# A nanobody against a WYL domain protein

A phenylalanine sits on a strand of our target, a WYL domain-containing protein from a Gammaproteobacteria bacterium, with several nanobody side chains gathered around its ring.

Target sequence: MDKSQCKEHARYMVTLRDEKGRLRPENFYVYRCYDDFMVVRFLDQDAFVHKLKYDDVVKVVKVTDVPLEKRYLLPEALLAKDNWKDKEVLHIYATSPGLGK

Starting nanobody: QVQLVESGGGLAKPGGSLRLSCVATGTIPRRNIMGWYRQAPGKDRELVAEITIAGKTNYADSVKGRFTISRDDAKNAVYLQMSDLKSEDTAVYYCNITDLGRYDGSIRYNPYWGQGTRVTVSS

Predicted complex (target, then binder):
């Protein structure tokens, strides 16, 4: 996946590469499209917003625009680029390594 | 935990003004964003305005130039000054405070909501 395929406030059905190189189906909602990464919510998770690199999205299966009234509510200040600039995490499931221990 | 109590809602005519107030009590998160959201009949809740501890503000396009958010940290309060009211501003207005926690590559957020205060704008 690359930035030109990224739409803010859209839901993506994808094949994602995990940290072990395994391919997994995932669904996420995009808050922001930045140059090398997205700020997303995985639809099977609560209360977390993630940095997701475009390179970790192997295949885009489906894209669905989300109507204004169904969009997830987050403070704009949380989504600011500087909060995400130098951190990298790829967790493709409800149980992150830190949560599953 | 945090409890939020909104006040200042009511009936206004088009072009009128209202001032909403929200007071937070309990354990106030050190890193927070305060905000006002609204839910119109038959619609989902939407952001109206937000303000950080540093005083940075963001507004929904539909209210820019008409509404002003402010906060008073000595009183643990957030305010929404509403001017040039329109019928489409009719909604229940909810106060919000969002606590933030950082993790490696992710951010956990924990919102707290007030009960809402009703604003009706009608001719």
């Amino acid at each position: 996946m690359d930035k030109s395929q990224c739409k803010e406030h859209a839901r993506y059905m994808v094949t994602l590469r995990d940290e072990k190189g395994r391919l997994r189906p995932e669904n996420f909602y995009v808050y922001r499209c930045y140059d090398d990464f997205m700020v997303v919510r995985f639809l099977d998770q609560d209360a977390f917003v993630h940095k997701l690199k475009y390179d970790d999205v192997v295949k885009v299966v489906k894209v669905t625009d989300v109507p204004l009234e169904k969009r997830y509510l987050l403070p704009e200040a949380l989504l600011a680029k500087d909060n995400w600039k130098d951190k990298e995490v790829l967790h493709i499931y409800a149980t992150s390594p830190g949560l599953g221990k | 935990q945090v409890q939020l109590v909104e006040s200042g809602g009511g009936l206004a005519k088009p072009g009128g003004s209202l001032r909403l107030s929200c007071v937070a009590t309990g354990t106030i998160p050190r890193r927070n964003i305060m905000g006002w959201y609204r839910q119109a009949p038959g619609k989902d809740r939407e952001l109206v305005a937000e303000i950080t501890i540093a005083g940075k503000t963001n507004y929904a396009d539909s209210v820019k130039g008409r509404f002003t958010i402010s906060r008073d940290d000595a009183k643990n309060a957030v305010y929404l000054q509403m001017s040039d009211l329109k019928s489409e501003d009719t909604a229940v207005y909810y106060c919000n405070i969002t606590d933030l926690g950082r993790y490696d590559g992710s951010i956990r957020y924990n919102p707290y909501w007030g009960q809402g205060t009703r604003v009706t704008v009608s001719s």

Numbering runs sequentially along each chain, without an antibody scheme. Every structure here, and every gain, loss or tie, is a computational estimate rather than a measurement.

That phenylalanine is the target's Phe48. The binder's CDR3 runs alongside it, making backbone hydrogen bonds to target Ala47, Val49 and Lys51, while CDR1 and CDR2 meet the target loop around Pro75. Each mutant is built on the running best, initially the starting nanobody, and every change is in the binder.

## From the Pro75 loop to Asn83

Q: With arginine in place of Glu50, does the binder still hold onto the target as well as before?

A: No, it is predicted to hold on far less well. Glu50, in CDR2, lies against target Pro75 and Glu76 and hydrogen-bonds to the backbone of Glu76 and Ala77. The mutant has no reliable pose. A carboxylate can accept bonds from backbone NH groups, a job the longer, positive arginine probably cannot take over.

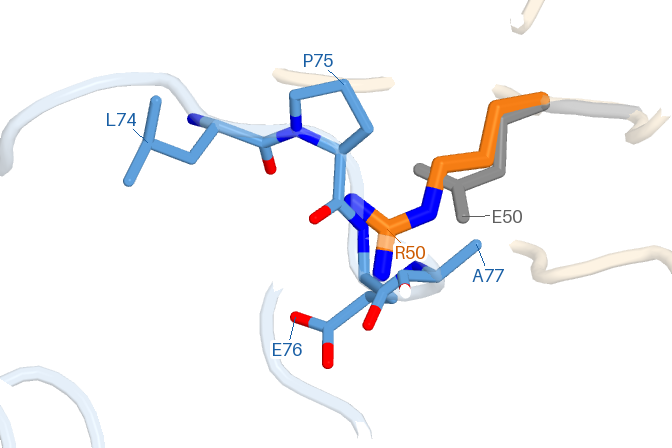
Arginine in place of Glu50 near target Pro75, Glu76 and Ala77, with the old side chain gray, the new one orange and target residues blue. Dashes in these pictures mark polar contacts in a single prediction; the text counts only contacts that most of the models share.

Q: Would lysine in place of Arg102 hurt the binder's grip?

A: Yes, it is expected to weaken binding. Arg102, in CDR3, hydrogen-bonds to the backbone of target Asn83, and with lysine the binder's placement is uncertain. The charge is preserved, so arginine's reach or its flat array of hydrogen-bond donors may be what matters.

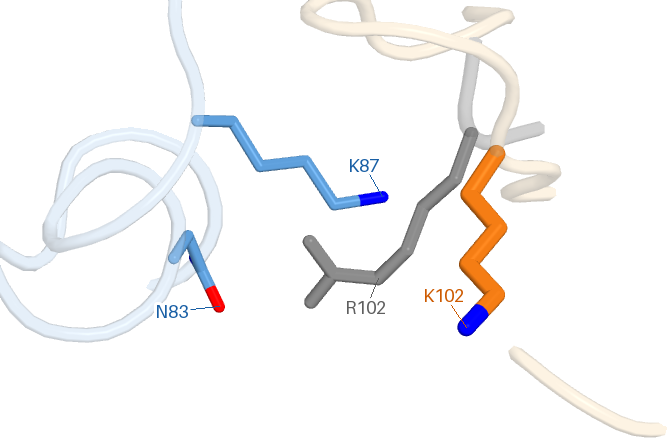
Lysine in place of Arg102, with target Asn83 and Lys87.

## The tip of CDR3

Q: Briefly: leucine in place of Gly101, and binding?

A: Improves it, by prediction. The glycine has no steady contact, whereas leucine grazes target Tyr93; elsewhere, binder Asp44 leaves target Glu69. So light a touch hardly explains the gain, though replacing glycine may also stiffen the loop. Leu101 joins the running best.

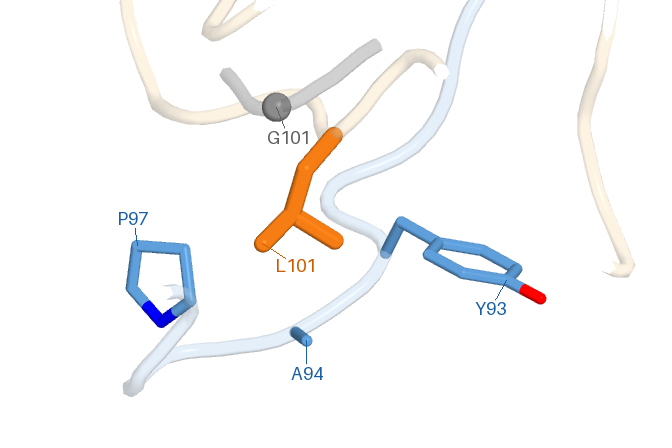
Leucine in place of Gly101, with target Tyr93, Ala94 and Pro97.

Q: Would the mutant with alanine in place of Asp104 bind less well than the running best?

A: No, about as well in the model. The aspartate has no lasting partner, and alanine only brushes target Glu88. The pose shifts and binder Arg31 loses target Tyr93, with no clear net effect. The running best keeps Asp104.

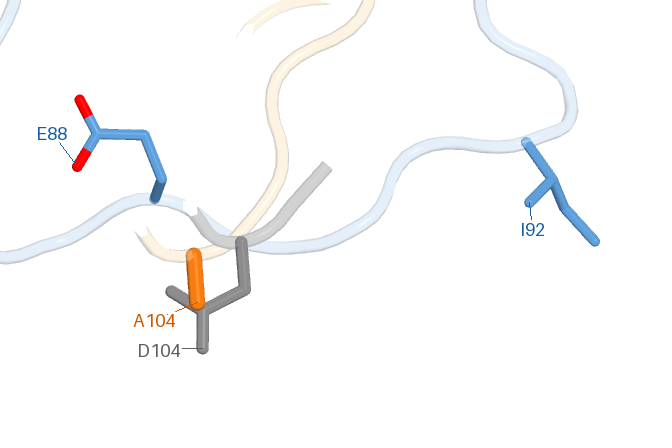
Alanine in place of Asp104, with target Glu88 and Ile92.

## Around Leu74, Pro75 and Leu78

Q: Does the grip stay as good with phenylalanine in place of Ile33?

A: No, the predicted hold is much weaker. Ile33, in CDR1, rests on target Pro75 and Ala77, and the mutant cannot be placed with confidence. Both side chains are hydrophobic, which suggests a problem of shape: a broad, rigid ring where a compact branch fits.

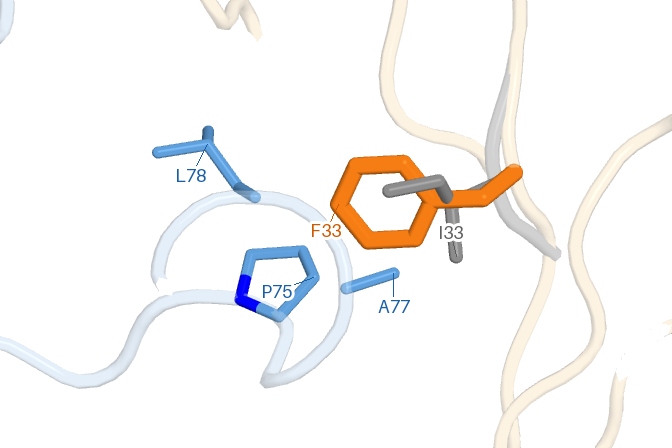
Phenylalanine in place of Ile33, with target Pro75, Ala77 and Leu78.

Q: Would tryptophan in place of Tyr109 loosen the binder's hold?

A: Yes, computed binding weakens greatly. Tyr109, in CDR3, nestles among target Ala47, Phe48, Val49, Leu74 and Leu78, hydrogen-bonds to Arg41 and pairs its backbone with Ala47. Tryptophan yields no dependable complex. Its double ring may be too large for this hydrophobic patch, and it lacks the hydroxyl.

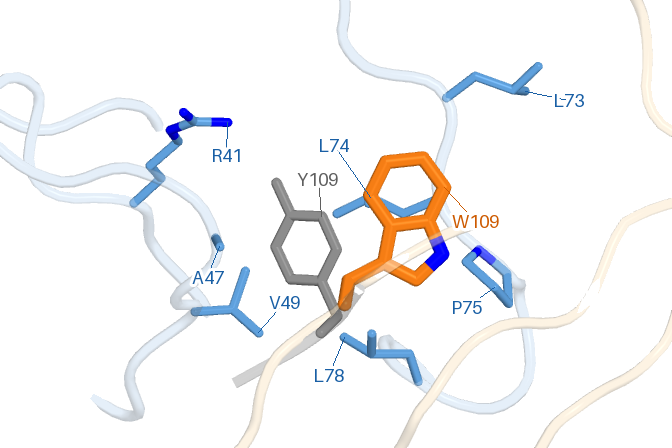
Tryptophan in place of Tyr109, with target Arg41, Ala47, Val49, Leu74 and Leu78.

Q: In short, what does arginine in place of Pro111 do to binding?

A: It improves predicted binding. This CDR3 proline makes no steady contact. Arginine hydrogen-bonds to the backbone of target Leu73 and lies along Leu74 and Pro75, while binder Asp44 returns to target Glu69. A long hydrocarbon stem with a polar tip seems suited to a greasy loop with accessible backbone. Arg111 is carried forward.

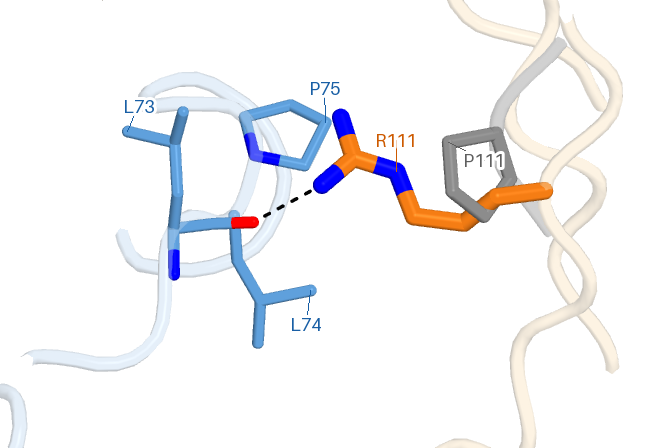
Arginine in place of Pro111, with target Leu73, Leu74 and Pro75.

Q: With lysine in place of Arg30 and histidine in place of Tyr109, would the mutant bind less well than the running best?

A: Yes, far less well, by prediction. Arg30, in CDR1, has no regular partner, while Tyr109 covers the target's hydrophobic patch. No trustworthy pose emerges. The smaller, more polar histidine is the likelier cause, but the changes are not tested separately.

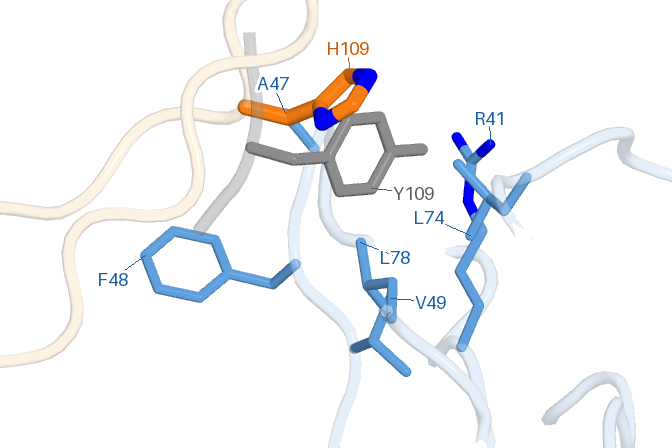
Histidine in place of Tyr109, with target Ala47, Phe48, Val49, Leu74 and Leu78.

## CDR1 and the length of CDR3

Q: With aspartate in place of Arg31 and alanine in place of Asp104, does the binder hold on as well as before?

A: Yes, and the model has it holding even better. Arg31 leans on target Tyr93; Asp31 has no steady contact, and Ala104 now skims target Leu90 and Tyr93. Binder Ser106 gains target Phe48, Tyr109 loses it, and Arg102 loses its bond to the target's Asn83 backbone.

These exchanges offer no clear explanation. Ala104 alone is neutral in an earlier background, so the gain may come from Asp31 or from the combination. Both changes are kept.

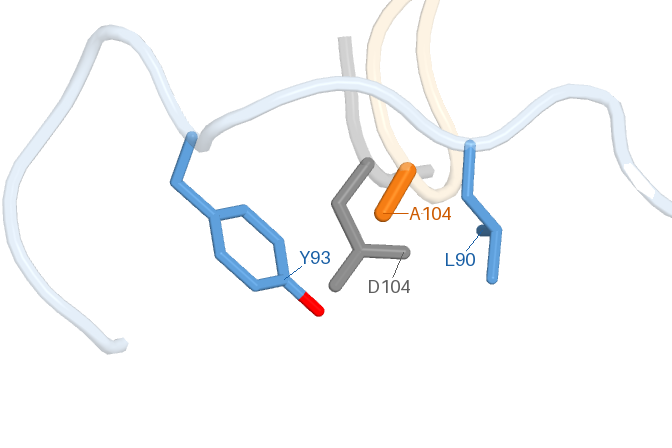
Alanine in place of Asp104, with target Leu90 and Tyr93.

Q: Would proline in place of Ala104, together with leucine in place of Ile107, hurt the grip?

A: Yes, modelled binding weakens sharply. Ala104 touches the target only lightly, but Ile107 pairs its backbone with target Val49 and sits against Trp84. The mutant's position is unresolved. Proline could distort the turn, or leucine's different branching could spoil the fit; we cannot tell which.

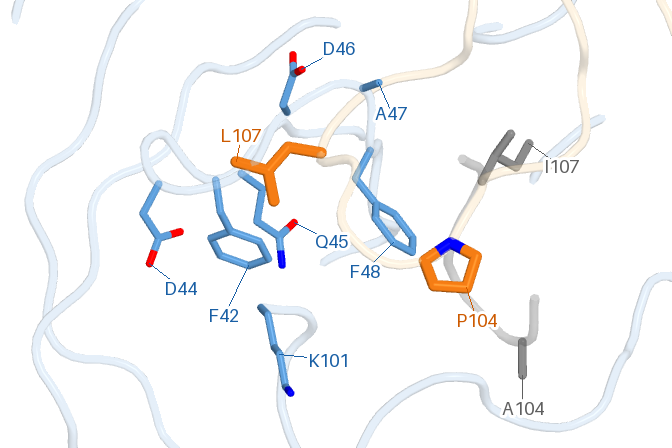
Leucine in place of Ile107 and proline in place of Ala104, with target residues including Asp46, Ala47 and Phe48.

Q: Briefly: arginine in place of Tyr109, and binding?

A: Impairs it severely, in the prediction. Tyrosine's ring lies on target Ala47, Val49, Leu74 and Leu78, and no credible pose is found without it here. Arginine would bring a positive charge into that nonpolar patch, close to target Arg41, which is probably costly.

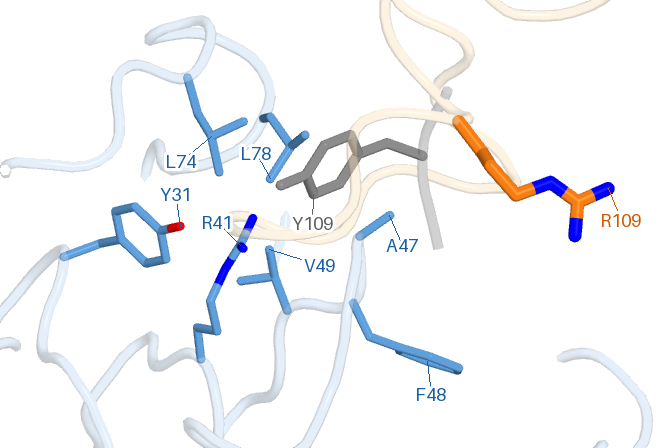
Arginine in place of Tyr109, with target Arg41, Val49, Leu74 and Leu78.

Q: Would glycine in place of Tyr103, plus valine in place of Tyr109, leave binding below the running best?

A: Yes, this mutant is expected to bind less well. Gly103 gives up the tyrosine's contact with target Phe48. Val109 keeps the backbone bond to target Ala47 and still reaches Leu78, but loses side-chain contact with Ala47, Val49 and Leu74. Binder Ile107 picks up target Leu78, while Ser106 loses Phe48. Reduced hydrophobic coverage plausibly explains the decline, though neither change is isolated.

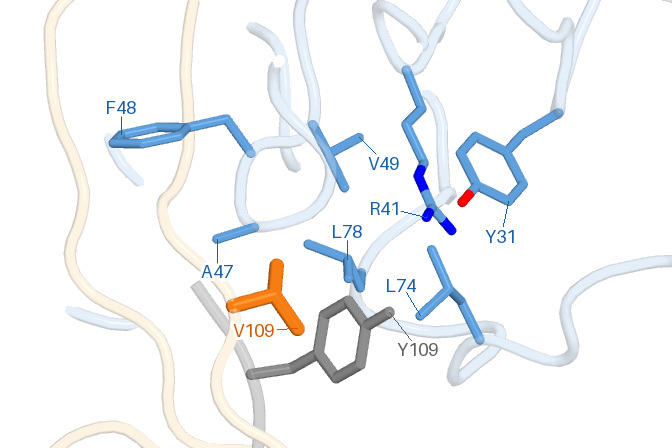
Valine in place of Tyr109, with target Ala47, Val49, Leu74 and Leu78.

Q: Does the hold stay as firm with tyrosine in place of Ile33 and threonine in place of Tyr109?

A: No, the computed hold is far poorer. Ile33 now touches target Pro75, Ala77 and Leu78, and Tyr109 fills the neighboring patch. The mutant has no convincing placement. Either change could be responsible: one adds a ring where phenylalanine fares badly, and the other leaves a small polar group to cover hydrophobic surface.

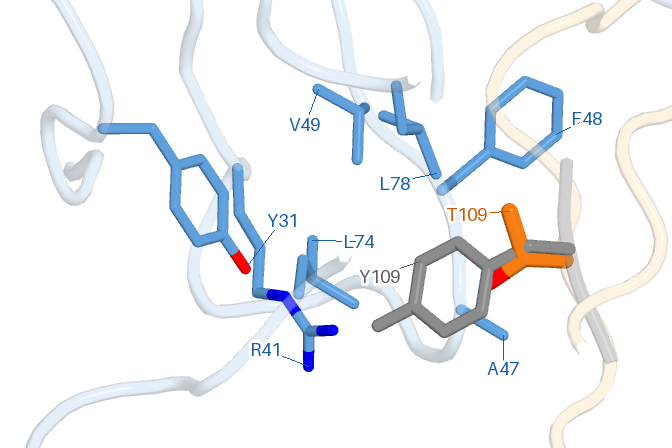
Threonine in place of Tyr109, with target Ala47, Val49, Leu74 and Leu78.

## CDR2 and the paired strand

Q: Would serine in place of Thr52 hurt the binder's grip?

A: No, predicted binding holds steady. Both residues make only glancing contact with target Ala77, so the methyl group at this CDR2 position apparently contributes little. The running best retains Thr52.

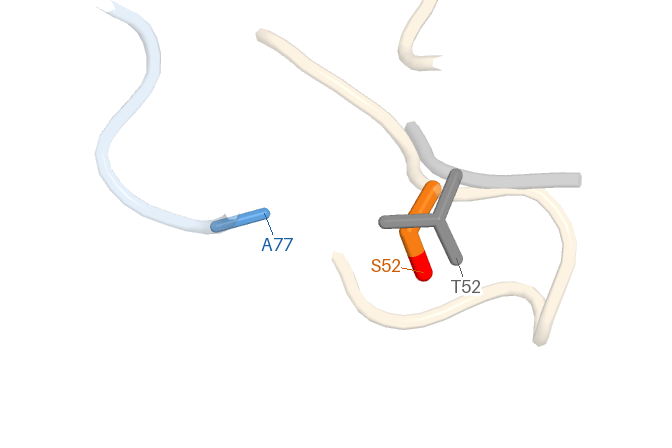
Serine in place of Thr52, with target Ala77.

Q: How does alanine in place of Gly105 affect binding?

A: It greatly impairs modelled binding. Gly105 makes a backbone hydrogen bond with target Lys51, and adding just a methyl group leaves the pose in doubt. There may be no room for a side chain, or the turn may need backbone angles that glycine adopts most easily.

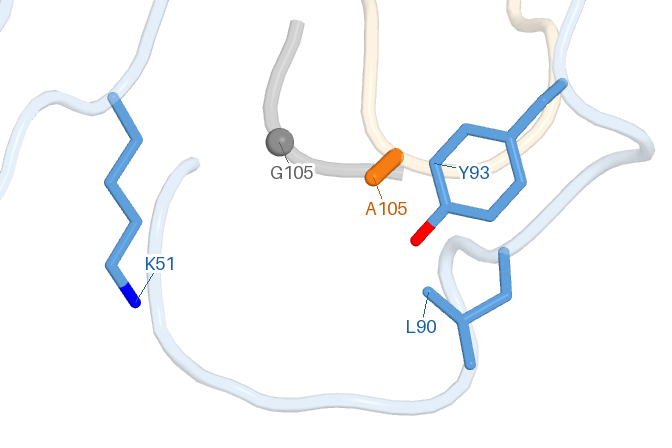
Alanine in place of Gly105, with target Lys51, Leu90 and Tyr93.

Q: Would the mutant with methionine in place of Glu50 and valine in place of Tyr109 bind less well than the running best?

A: Yes, much less well, according to the model, which finds no secure pose. Methionine cannot replace glutamate's hydrogen bonds to the target's Glu76 and Ala77 backbone, and valine covers less of the patch than tyrosine. Val109 does allow a pose when paired with Gly103, so suspicion falls on Met50, although it is never tried alone.

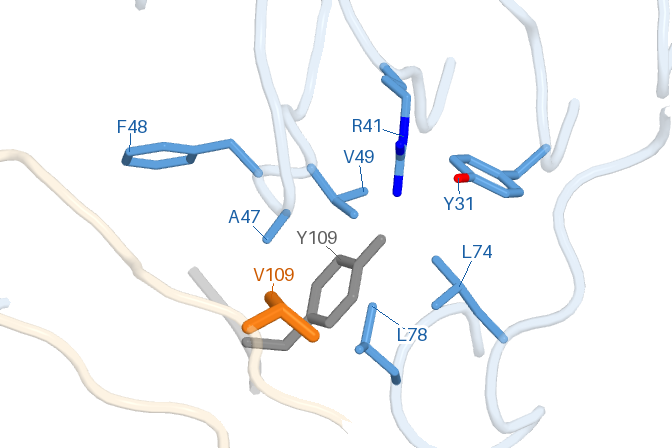
Valine in place of Tyr109, with target Phe48, Val49, Leu74 and Leu78.

Q: With tyrosine in place of Gly105, does the binder still hold on as well?

A: No, its expected hold is far weaker. The backbone bond to target Lys51 disappears, the pose moves, and tyrosine merely brushes target Val89. Binder Arg111 gains target Pro75, but Ser106 loses Phe48 and Tyr109 loses Val49. As with alanine, a side chain here seems incompatible with the strand pairing.

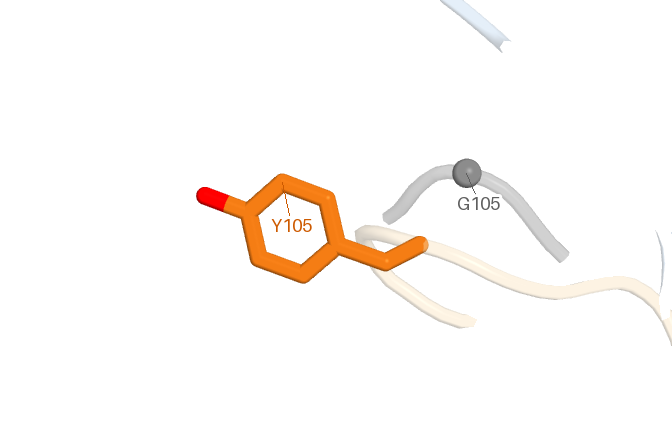
Tyrosine in place of Gly105, with no target residue close enough to be drawn.

Q: Would valine in place of Ser106 weaken the grip?

A: Yes, predicted binding drops steeply. Serine tucks against target Phe48 and His50; valine loses both and just grazes His91. Binder Tyr103 also leaves target Phe48, and a new contact between binder Arg45 and target Leu73 does not compensate. The branched side chain probably crowds a spot that suits something small.

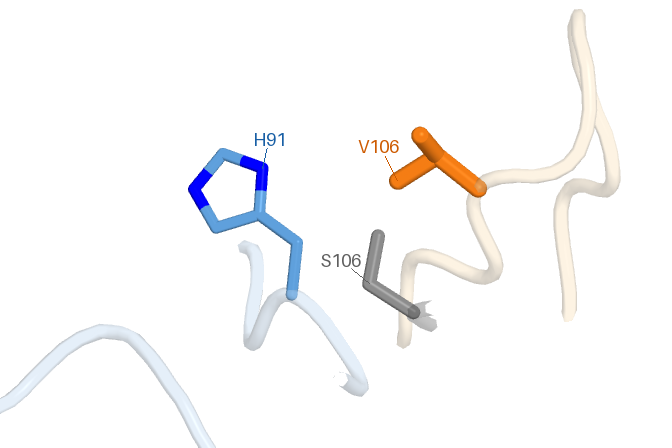
Valine in place of Ser106, with target His91.

## The whole interface

The best design carries Asp31, Leu101, Ala104 and Arg111. It is predicted to bind far better than the starting nanobody, and its interface is modelled with confidence.

Final nanobody: QVQLVESGGGLAKPGGSLRLSCVATGTIPRDNIMGWYRQAPGKDRELVAEITIAGKTNYADSVKGRFTISRDDAKNAVYLQMSDLKSEDTAVYYCNITDLLRYAGSIRYNRYWGQGTRVTVSS

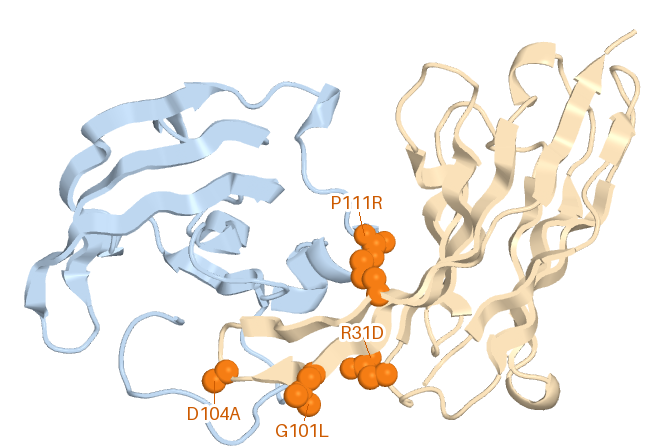
The final complex, with the target pale blue, the binder pale orange and side chains that differ from the start as orange spheres.

What does this target want? The predictions favor a CDR3 whose backbone pairs with target Lys51, Val49 and Ala47 through binder positions 105, 107 and 109. That stretch does best with glycine at 105, a small serine at 106 and tyrosine at 109, covering target Val49, Leu74 and Leu78. Binder Ile107 against target Trp84 and Tyr103 against Phe48 also look worth keeping, though each is changed only alongside another residue.

On the target's Pro75 loop, the predictions favor a compact hydrophobic residue at binder position 33, glutamate at 50 to bond with the backbone, and arginine at 111 to reach Leu73. At the rim, they prefer arginine to lysine at 102, near target Asn83, and leucine to glycine at 101. Asp31 with Ala104 helps as a pair, and position 52 tolerates serine.

They argue against rings at binder position 33, giving up the carboxylate at 50, a side chain at 105, branching at 106, and any of the tested replacements for Tyr109.